# Mutating a minibinder against a bacterial NAD(P)H-dependent oxidoreductase

The target is a bacterial NAD(P)H-dependent oxidoreductase.

Target sequence: MKVFIVYAHPEPTSFCAALKNHAVATLEAAGHEVLVSDLYAENFNPVAGRHDFLGVHDPDRFHYQNEQLHAAEGGGFSPELAREQERLQWCDVAILVFPLWWSNLPAILKGWADRVLAYGFAYLDGLRFERGLFKGKRGMVCVTTGGTTERFSPDGVYGPIGPILRPANRGVFEYLGMEVIDPFVAYAAPRVDDDERRQYLSAWEQRLKQL

Starting binder sequence: SDLSRAALARSYRQNMEIIREYLDILSADAEAAARGEPLSVPSLTAETRARTMRHHRRRARYLQRLLAQ

Computed backbone of the complex, before any changes:
Amino acid sequence: MKVFIVYAHPEPTSFCAALKNHAVATLEAAGHEVLVSDLYAENFNPVAGRHDFLGVHDPDRFHYQNEQLHAAEGGGFSPELAREQERLQWCDVAILVFPLWWSNLPAILKGWADRVLAYGFAYLDGLRFERGLFKGKRGMVCVTTGGTTERFSPDGVYGPIGPILRPANRGVFEYLGMEVIDPFVAYAAPRVDDDERRQYLSAWEQRLKQL
Amino acid sequence: SDLSRAALARSYRQNMEIIREYLDILSADAEAAARGEPLSVPSLTAETRARTMRHHRRRARYLQRLLAQ
């Protein structure tokens, strides 16, 4: 299969980085093709704006969705965005690898979604969910948390992780017509010891072998 | 590159599938209208259908040019 990883962590020695590296190694050893967008290393710009486009469709008024629609018709996206769109179209499976910050995606990854998943490329009126443009692709979240499993229990201070991940799983993957693969969650990632680290990497490896 | 060509080929097939799907919807709508029945996809306005067809035909032409290079 063709697997596209969108990875967002600023620290190359983080456990999030370890999960990304282990995914590449596991998937390639199993004969899959893997591409990685390392958003922090690439200094990916998370801010949507006129710089998303090579030209101007309407010189009198900047309507972001209309400019996206026009760009999708004739290769009008910036090289930064075109590269990401190319990787996404190429893939059978997209995996987002990130730390949970403020109960959501890091800003750089949210910005990737804002800019890359363009109107006319990734969705259009009436082309969502069961009619989504990316039917046949699968999407998966691989997320690390600062909080422990207990904090994300039904009685914990944050509640279950599932609802917290719904904006990614339902709001992005399913919206585009992708099938959702059950998320992988590594709890309390900054505090894992060597044994916990090995257990998470082994579990992650087993999940990746089932793709 | 192999990446670029694979992505182009998938994009082109996706656009052609959408065009075919919308032609089927338009055919079904014409049949339903002839019988005085509800449209098969009532959330799709005539404007939305026309815009989708125009958009994906334009994208298909662009992608086909790139594939021919």

All structures and outcomes here are model predictions, and experiments might show different effects on binding.

## 1. Arg58Leu

Arg58, on the binder's second helix, lies against the target's Glu73 and forms a salt bridge with it. With leucine there, the variant scores far below the starting design, which remains the parent. The model can no longer place the binder with confidence. Leucine offers a carboxylate no charge partner, so the lost salt bridge is the likely cause.

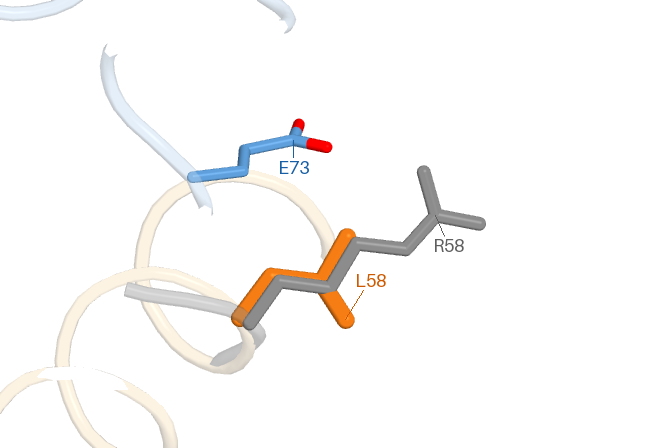
Arg58Leu beside the target's Glu73, overlaid on the parent's pose, with the old side chain gray, the new one orange and target residues blue. Here and below, any dashes link polar atoms that lie close in one sampled model; a bond that most other predictions lack is treated as absent in the text.

## 2. Tyr62His

One turn along the same helix, the binder's Tyr62 rests on the target's Glu73, Gly74 and Gly75. Histidine scores far below the parent, again without a reliable pose. Glycines leave backbone exposed for a ring to lie on, and this version of the binder may depend on the broader cover that tyrosine gives.

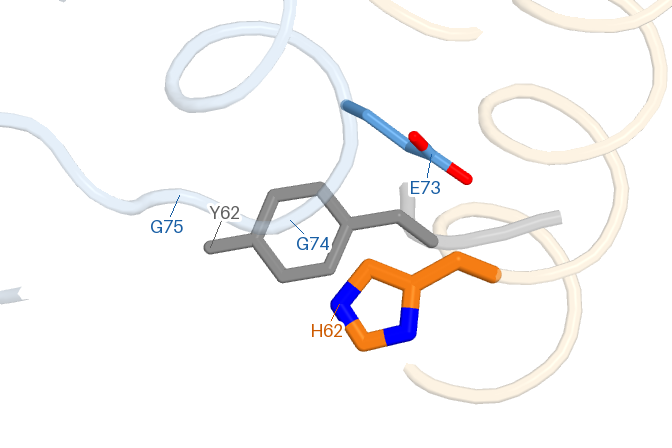
Tyr62His with the target's Glu73, Gly74 and Gly75.

## 3. Asn15Arg

Asn15 sits on the binder's first helix and makes no consistent contact with the target. The arginine variant scores above the parent and takes its place.

Arg15 hydrogen-bonds to the target's Gln89 and to the backbone of Phe121, and packs against Leu133 and Phe134. The pose adjusts, and contacts near the binder's N-terminus rearrange. Arginine probably suits this spot because it has the reach asparagine lacks, with an aliphatic stem for the hydrophobic residues and a tip that donates hydrogen bonds.

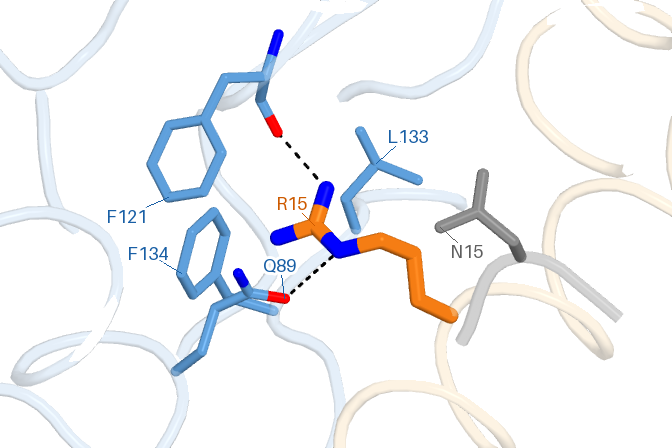
Asn15Arg with the target's Gln89, Phe121, Leu133 and Phe134.

## 4. Val41Phe and Tyr62His

Val41, in the loop between the binder's helices, has no regular partner on the target, while Tyr62 still covers the target's Glu73 to Gly75. Together the mutations score below the parent and are dropped.

Phe41 only grazes the target's Arg131. His62 keeps Glu73 and Gly74 but misses Gly75, and the binder's His55 loses its hydrogen bond to Glu73. A thinner contact around Glu73 could explain the decline, though the phenylalanine's share is unknown.

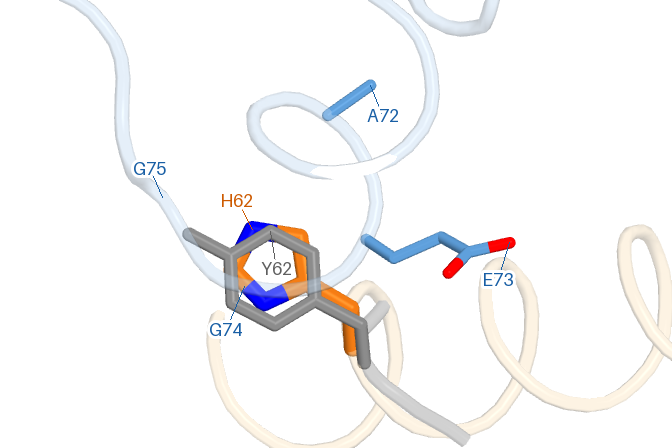
Tyr62His with the target's Ala72, Glu73, Gly74 and Gly75.

## 5. Arg10Leu and Arg59Ala

The binder's Arg10, on the first helix, forms a salt bridge with the target's Asp92, although it also lies near the like-charged Lys2. Arg59, on the second helix, just brushes the target's Ala72, Gly120, Phe121 and Leu124. This variant scores far below the parent, and no dependable pose emerges. Losing the Asp92 bridge is a plausible cause, but alanine also removes most of the side chain at 59, and the two effects cannot be separated.

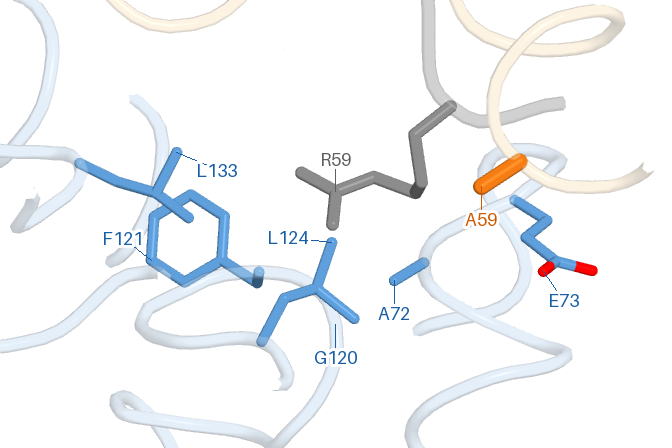
Arg59Ala overlaid on the parent's pose, with target residues including Ala72, Gly120, Phe121 and Leu124.

## 6. Arg59Ile and Tyr62His

Both mutations fall on the binder's second helix, where Arg59 skims the target near Ala72 and Leu124, and Tyr62 lies over Glu73 to Gly75. The pair scores above the parent, and both are carried forward.

Neither new side chain holds a steady contact in this model. Instead the pose shifts: the binder's Ser11 gains a hydrogen bond to the target's Gln89, Ile18 meets Lys135, and Tyr22 bonds to the backbone of Asp125. The gain may come from this reseating. Since His62 featured in two variants that scored lower, it is tempting to credit isoleucine, but Arg59Ile is never tested alone.

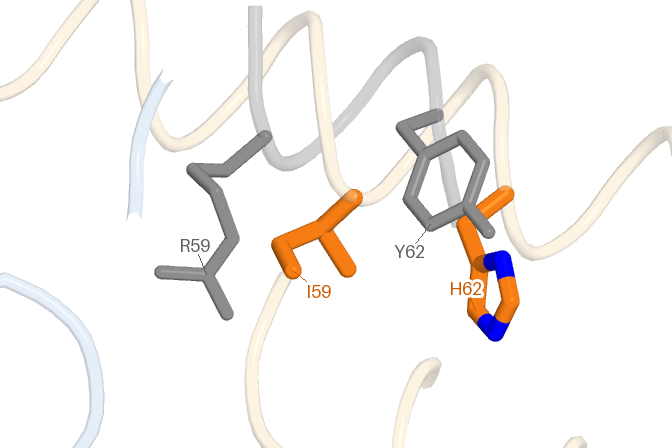
Arg59Ile and Tyr62His, with the parent overlaid on the variant's pose and no target residue near enough to draw.

## 7. Tyr12Arg and Arg51Glu

Tyr12, on the binder's first helix, leans on the target's Gln89. Arg51, on the second, packs against the target's Leu69 and Leu124, hydrogen-bonds to Tyr119 and forms a salt bridge with Asp125. The result scores far below the parent.

Arg12 hardly reaches Glu86 and Gln89, and Glu51 finds no lasting partner. The binder moves, and its Ser11 and Arg15 both lose hydrogen bonds to Gln89. Placing an acid near Asp125 probably turns attraction into repulsion, though the mutation at 12 may contribute too.

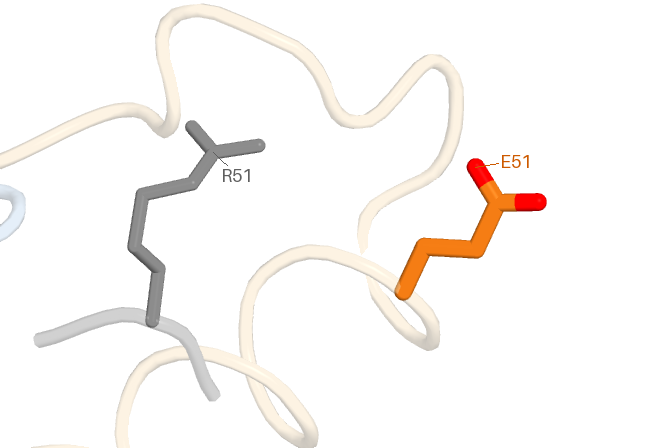
Arg51Glu, with the parent overlaid on the variant's pose and no target residue within drawing range.

## 8. Arg51Ala

Here the binder's Arg51 is changed alone, from a side chain that touches the target's Leu69, Tyr119, Leu124 and Asp125 to a methyl group. The variant scores below the parent. Ala51 retains only a faint touch on Leu124, and new packing between the binder's Thr48 and Asp125 does not make up the difference. The arginine evidently contributes in this parent, presumably through both charge and length.

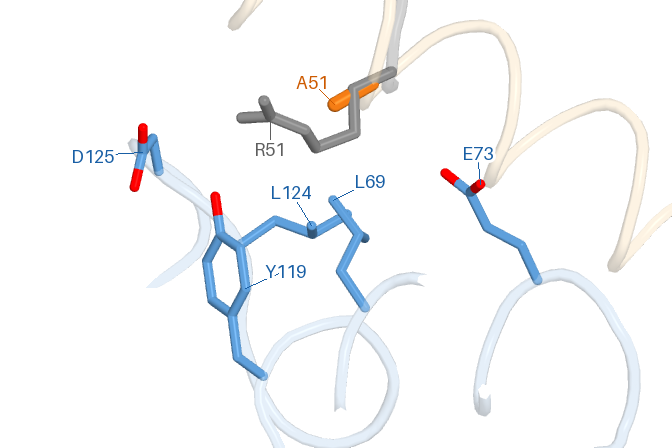
Arg51Ala with the target's Leu69, Glu73, Tyr119, Leu124 and Asp125.

## 9. Ala7Arg and Arg51Ala

Ala7, early in the binder's first helix, sits against the target's Lys2, and Arg51 has its network around the target's Asp125. This combination also scores below the parent.

Arg7 brings a positive charge close to Lys2, and Ala51 has no steady contact. In the shifted pose, the binder's Ser11 loses its hydrogen bonds to Gln89. Arg51Ala is already costly alone, so the charge pairing at 7, though it looks unfavorable, cannot be assigned a penalty of its own.

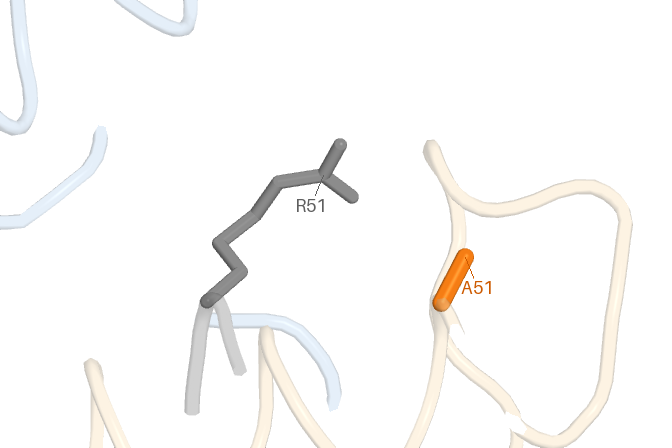
Arg51Ala, with the parent overlaid on the variant's pose and no target residue close enough to show.

## 10. Arg15Leu and Arg51Glu

The binder's Arg15 hydrogen-bonds to the target's Gln89 and Phe121 backbone and packs on Leu133, while Arg51 pairs with Asp125. Replacing both gives a variant that scores far below the parent and has no trustworthy pose. Leucine cannot make the side-chain hydrogen bonds, and glutamate would face another acid. Each helix probably loses an attachment, in unknown proportions.

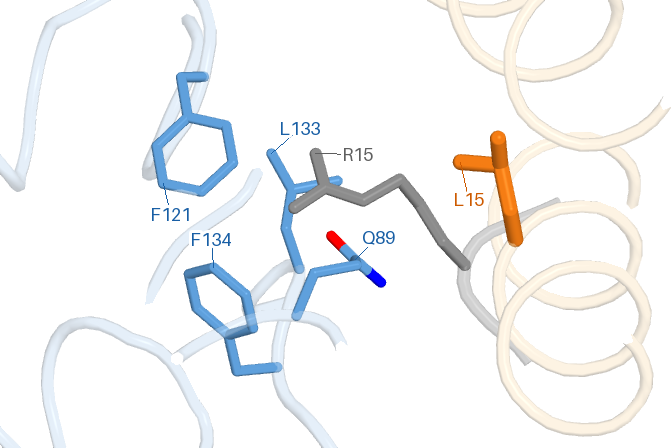
Arg15Leu overlaid on the parent's pose, with the target's Gln89, Phe121, Leu133 and Phe134.

## 11. Gln14Tyr and Ile25Gln

On the binder's first helix, Gln14 lightly touches the target's Lys135 and Ile25 packs against Arg131. The variant scores about level with the parent, which is kept.

Tyr14 now lies against Lys135, whereas Gln25 nearly loses Arg131. Elsewhere, some packing is gained, while other contacts, including hydrogen bonds from the binder's Ser11 and Tyr22, disappear. The changes may cancel, or neither may matter much.

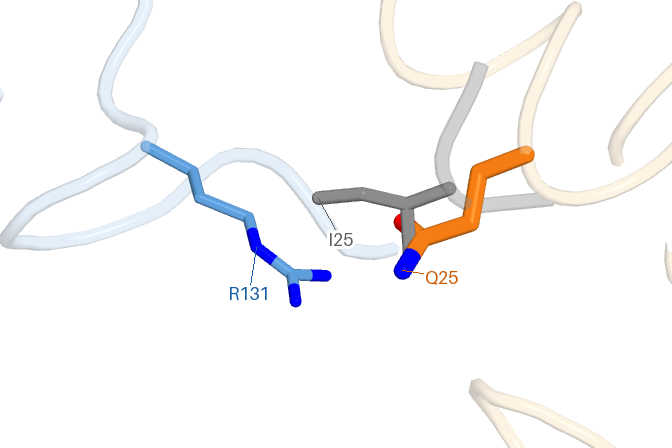
Ile25Gln beside the target's Arg131.

## 12. Arg15Asn

This mutation restores the binder's original asparagine in place of the arginine that reaches the target's Gln89, Phe121 and Leu133. It scores far below the parent, and the pose becomes uncertain. Asparagine is probably too short to span these partners. The starting design managed with it, which suggests that the binder, now altered at 59 and 62, relies more heavily on Arg15.

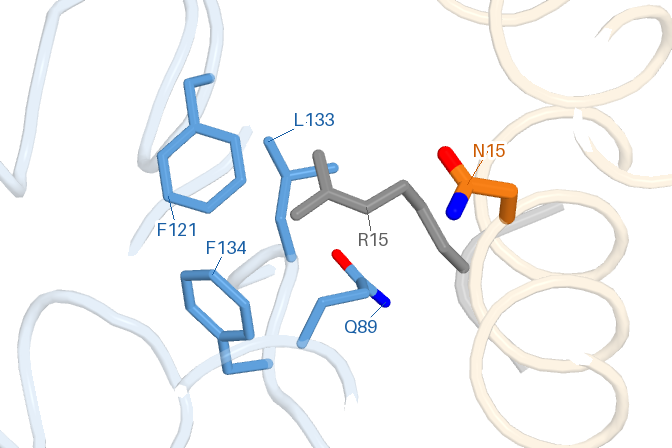
Arg15Asn overlaid on the parent's pose, with the target's Gln89, Phe121, Leu133 and Phe134.

## 13. Leu3Gln and Tyr22Leu

Leu3, near the binder's N-terminus, nestles among the target's Leu35, Glu86, Arg87 and Trp90. Tyr22, on the first helix, covers the target's Asp125, Gly126, Leu127 and Arg131 and hydrogen-bonds to the Asp125 backbone. The double mutant scores below the parent.

The pose shifts, and Gln3 leaves its patch, only grazing Lys2 and Glu33. Leu22 keeps Gly126 and Leu127 but gives up Arg131 and Asp125. A polar residue seems a poor match for Leu35 and Trp90, and leucine lacks tyrosine's reach and hydroxyl, so either mutation could be responsible.

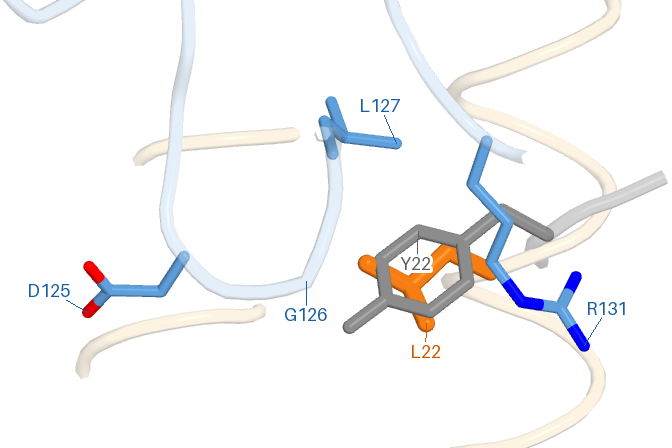
Tyr22Leu with the target's Asp125, Gly126, Leu127 and Arg131.

## 14. Ser11Leu

Ser11, on the binder's first helix, sits close against the target's Gln89, hydrogen-bonding to its side chain and backbone and to Lys137. With leucine, the variant scores far below the parent. The binder adopts a different pose altogether, with Leu11 on the target's Leu127. A bulky, nonpolar side chain probably cannot fit the tight, polar space beside Gln89.

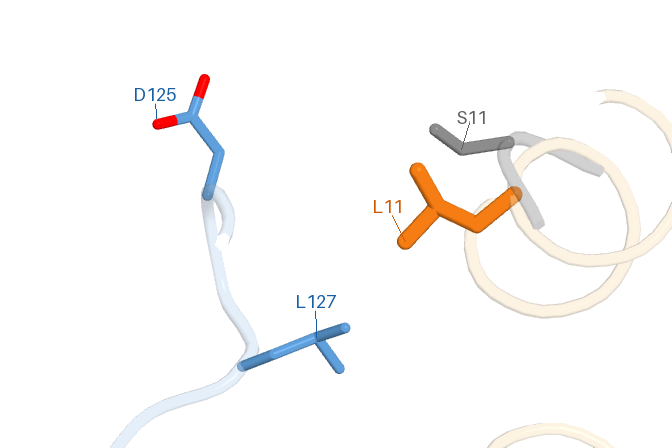
Ser11Leu, with the parent overlaid on the variant's pose and the target's Asp125 and Leu127 shown.

## 15. Gln14Glu

The binder's Gln14 has only its glancing contact with the target's Lys135, and glutamate adds a negative charge with little change in shape. The variant scores above the parent and replaces it.

Glu14 still only brushes Lys135, with no salt bridge. The pose shifts so that the binder's Arg15 packs against Gln89, Phe121 and Phe134, while Ser11 loses its hydrogen bonds. Longer-range attraction to the lysine may help, as may the snugger Arg15, but the contacts do not settle it. The result also suggests that small size matters more at 11 than hydrogen bonding.

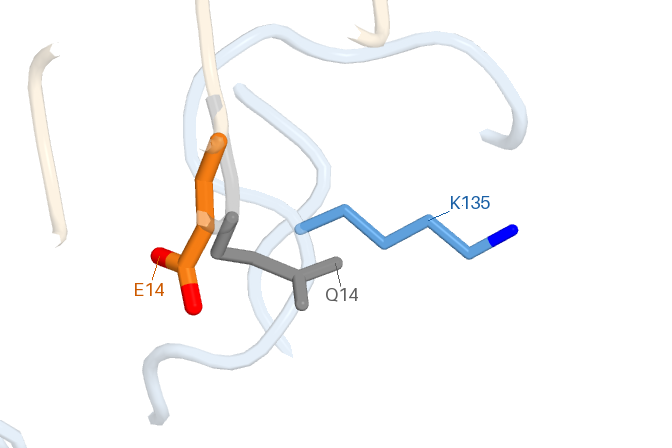
Gln14Glu beside the target's Lys135.

## 16. Ile19Thr

Ile19, on the binder's first helix, packs against three target leucines, Leu124, Leu127 and Leu133. Threonine scores far below the parent, leaving the model unsure where the binder sits. It keeps the β-branch but is shorter and polar, so it likely leaves a gap and puts a hydroxyl in hydrophobic surroundings.

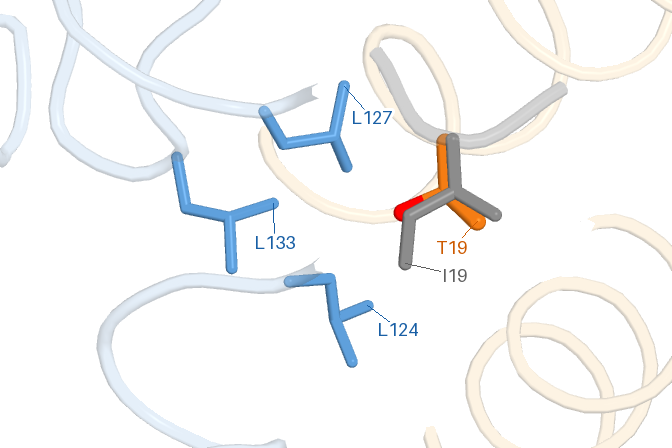
Ile19Thr with the target's Leu124, Leu127 and Leu133.

## 17. Ser4Leu

Ser4, just before the binder's first helix, makes only marginal contact with the target's Lys2 and Trp90. The leucine variant scores much the same as the parent and is not adopted. Leu4 packs on Trp90, but the binder's Leu3 and Leu8 both lose that tryptophan, and Leu3 also leaves Leu35. The new leucine appears to take over its neighbors' role without adding to it.

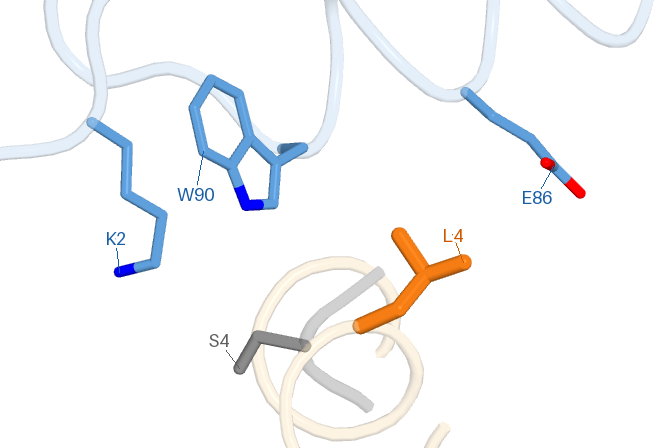
Ser4Leu with the target's Lys2, Glu86 and Trp90.

## The final design

The best design is variant 15, which carries Gln14Glu, Asn15Arg, Arg59Ile and Tyr62His. It scores far above the starting design, with a confidently predicted interface.

Final binder sequence: SDLSRAALARSYRERMEIIREYLDILSADAEAAARGEPLSVPSLTAETRARTMRHHRRIARHLQRLLAQ

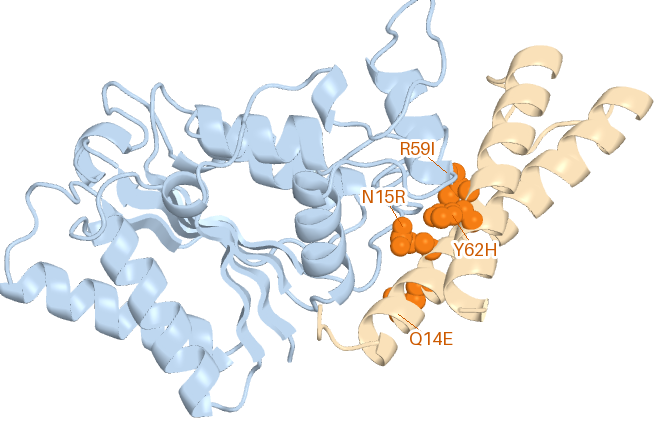
The final complex, with the target pale blue, the binder pale orange and side chains that differ from the start as orange spheres.

## What this target wants from a binder

On the binder's first helix, the predictions favor arginine at 15, long enough to hydrogen-bond to the target's Gln89 while packing on Phe121, Leu133 and Phe134. They also favor a full-sized hydrophobic residue at 19 for the target's leucine cluster, flanked by the binder's Ile18 and Tyr22. Position 11 is best kept small, and glutamate is preferred to glutamine at 14, near the target's Lys135. With less direct evidence, they support Leu3 against the target's Leu35 and Trp90, and Arg10 opposite Asp92.

On the second helix, the binder's Arg58 pairs with the target's Glu73, and His56 lies on Leu124, Asp125 and Leu127. Ile59 and His62 are favored as a pair. In the final model, Ile59 packs among the target's Leu69, Ala72, Glu73, Gly120 and Leu124, and His62 hydrogen-bonds to the Glu73 backbone. Arginine is preferred at 51, although it makes no steady contact in that model.

The predictions argue against bulk at 11, a short side chain at 15, a small polar one at 19, alanine or an acid at 51, removing the charge at 58, and histidine at 62 without the change at 59. Extra hydrophobic contact at the edge, as at position 4, brings no predicted gain in binding when it displaces contacts already there.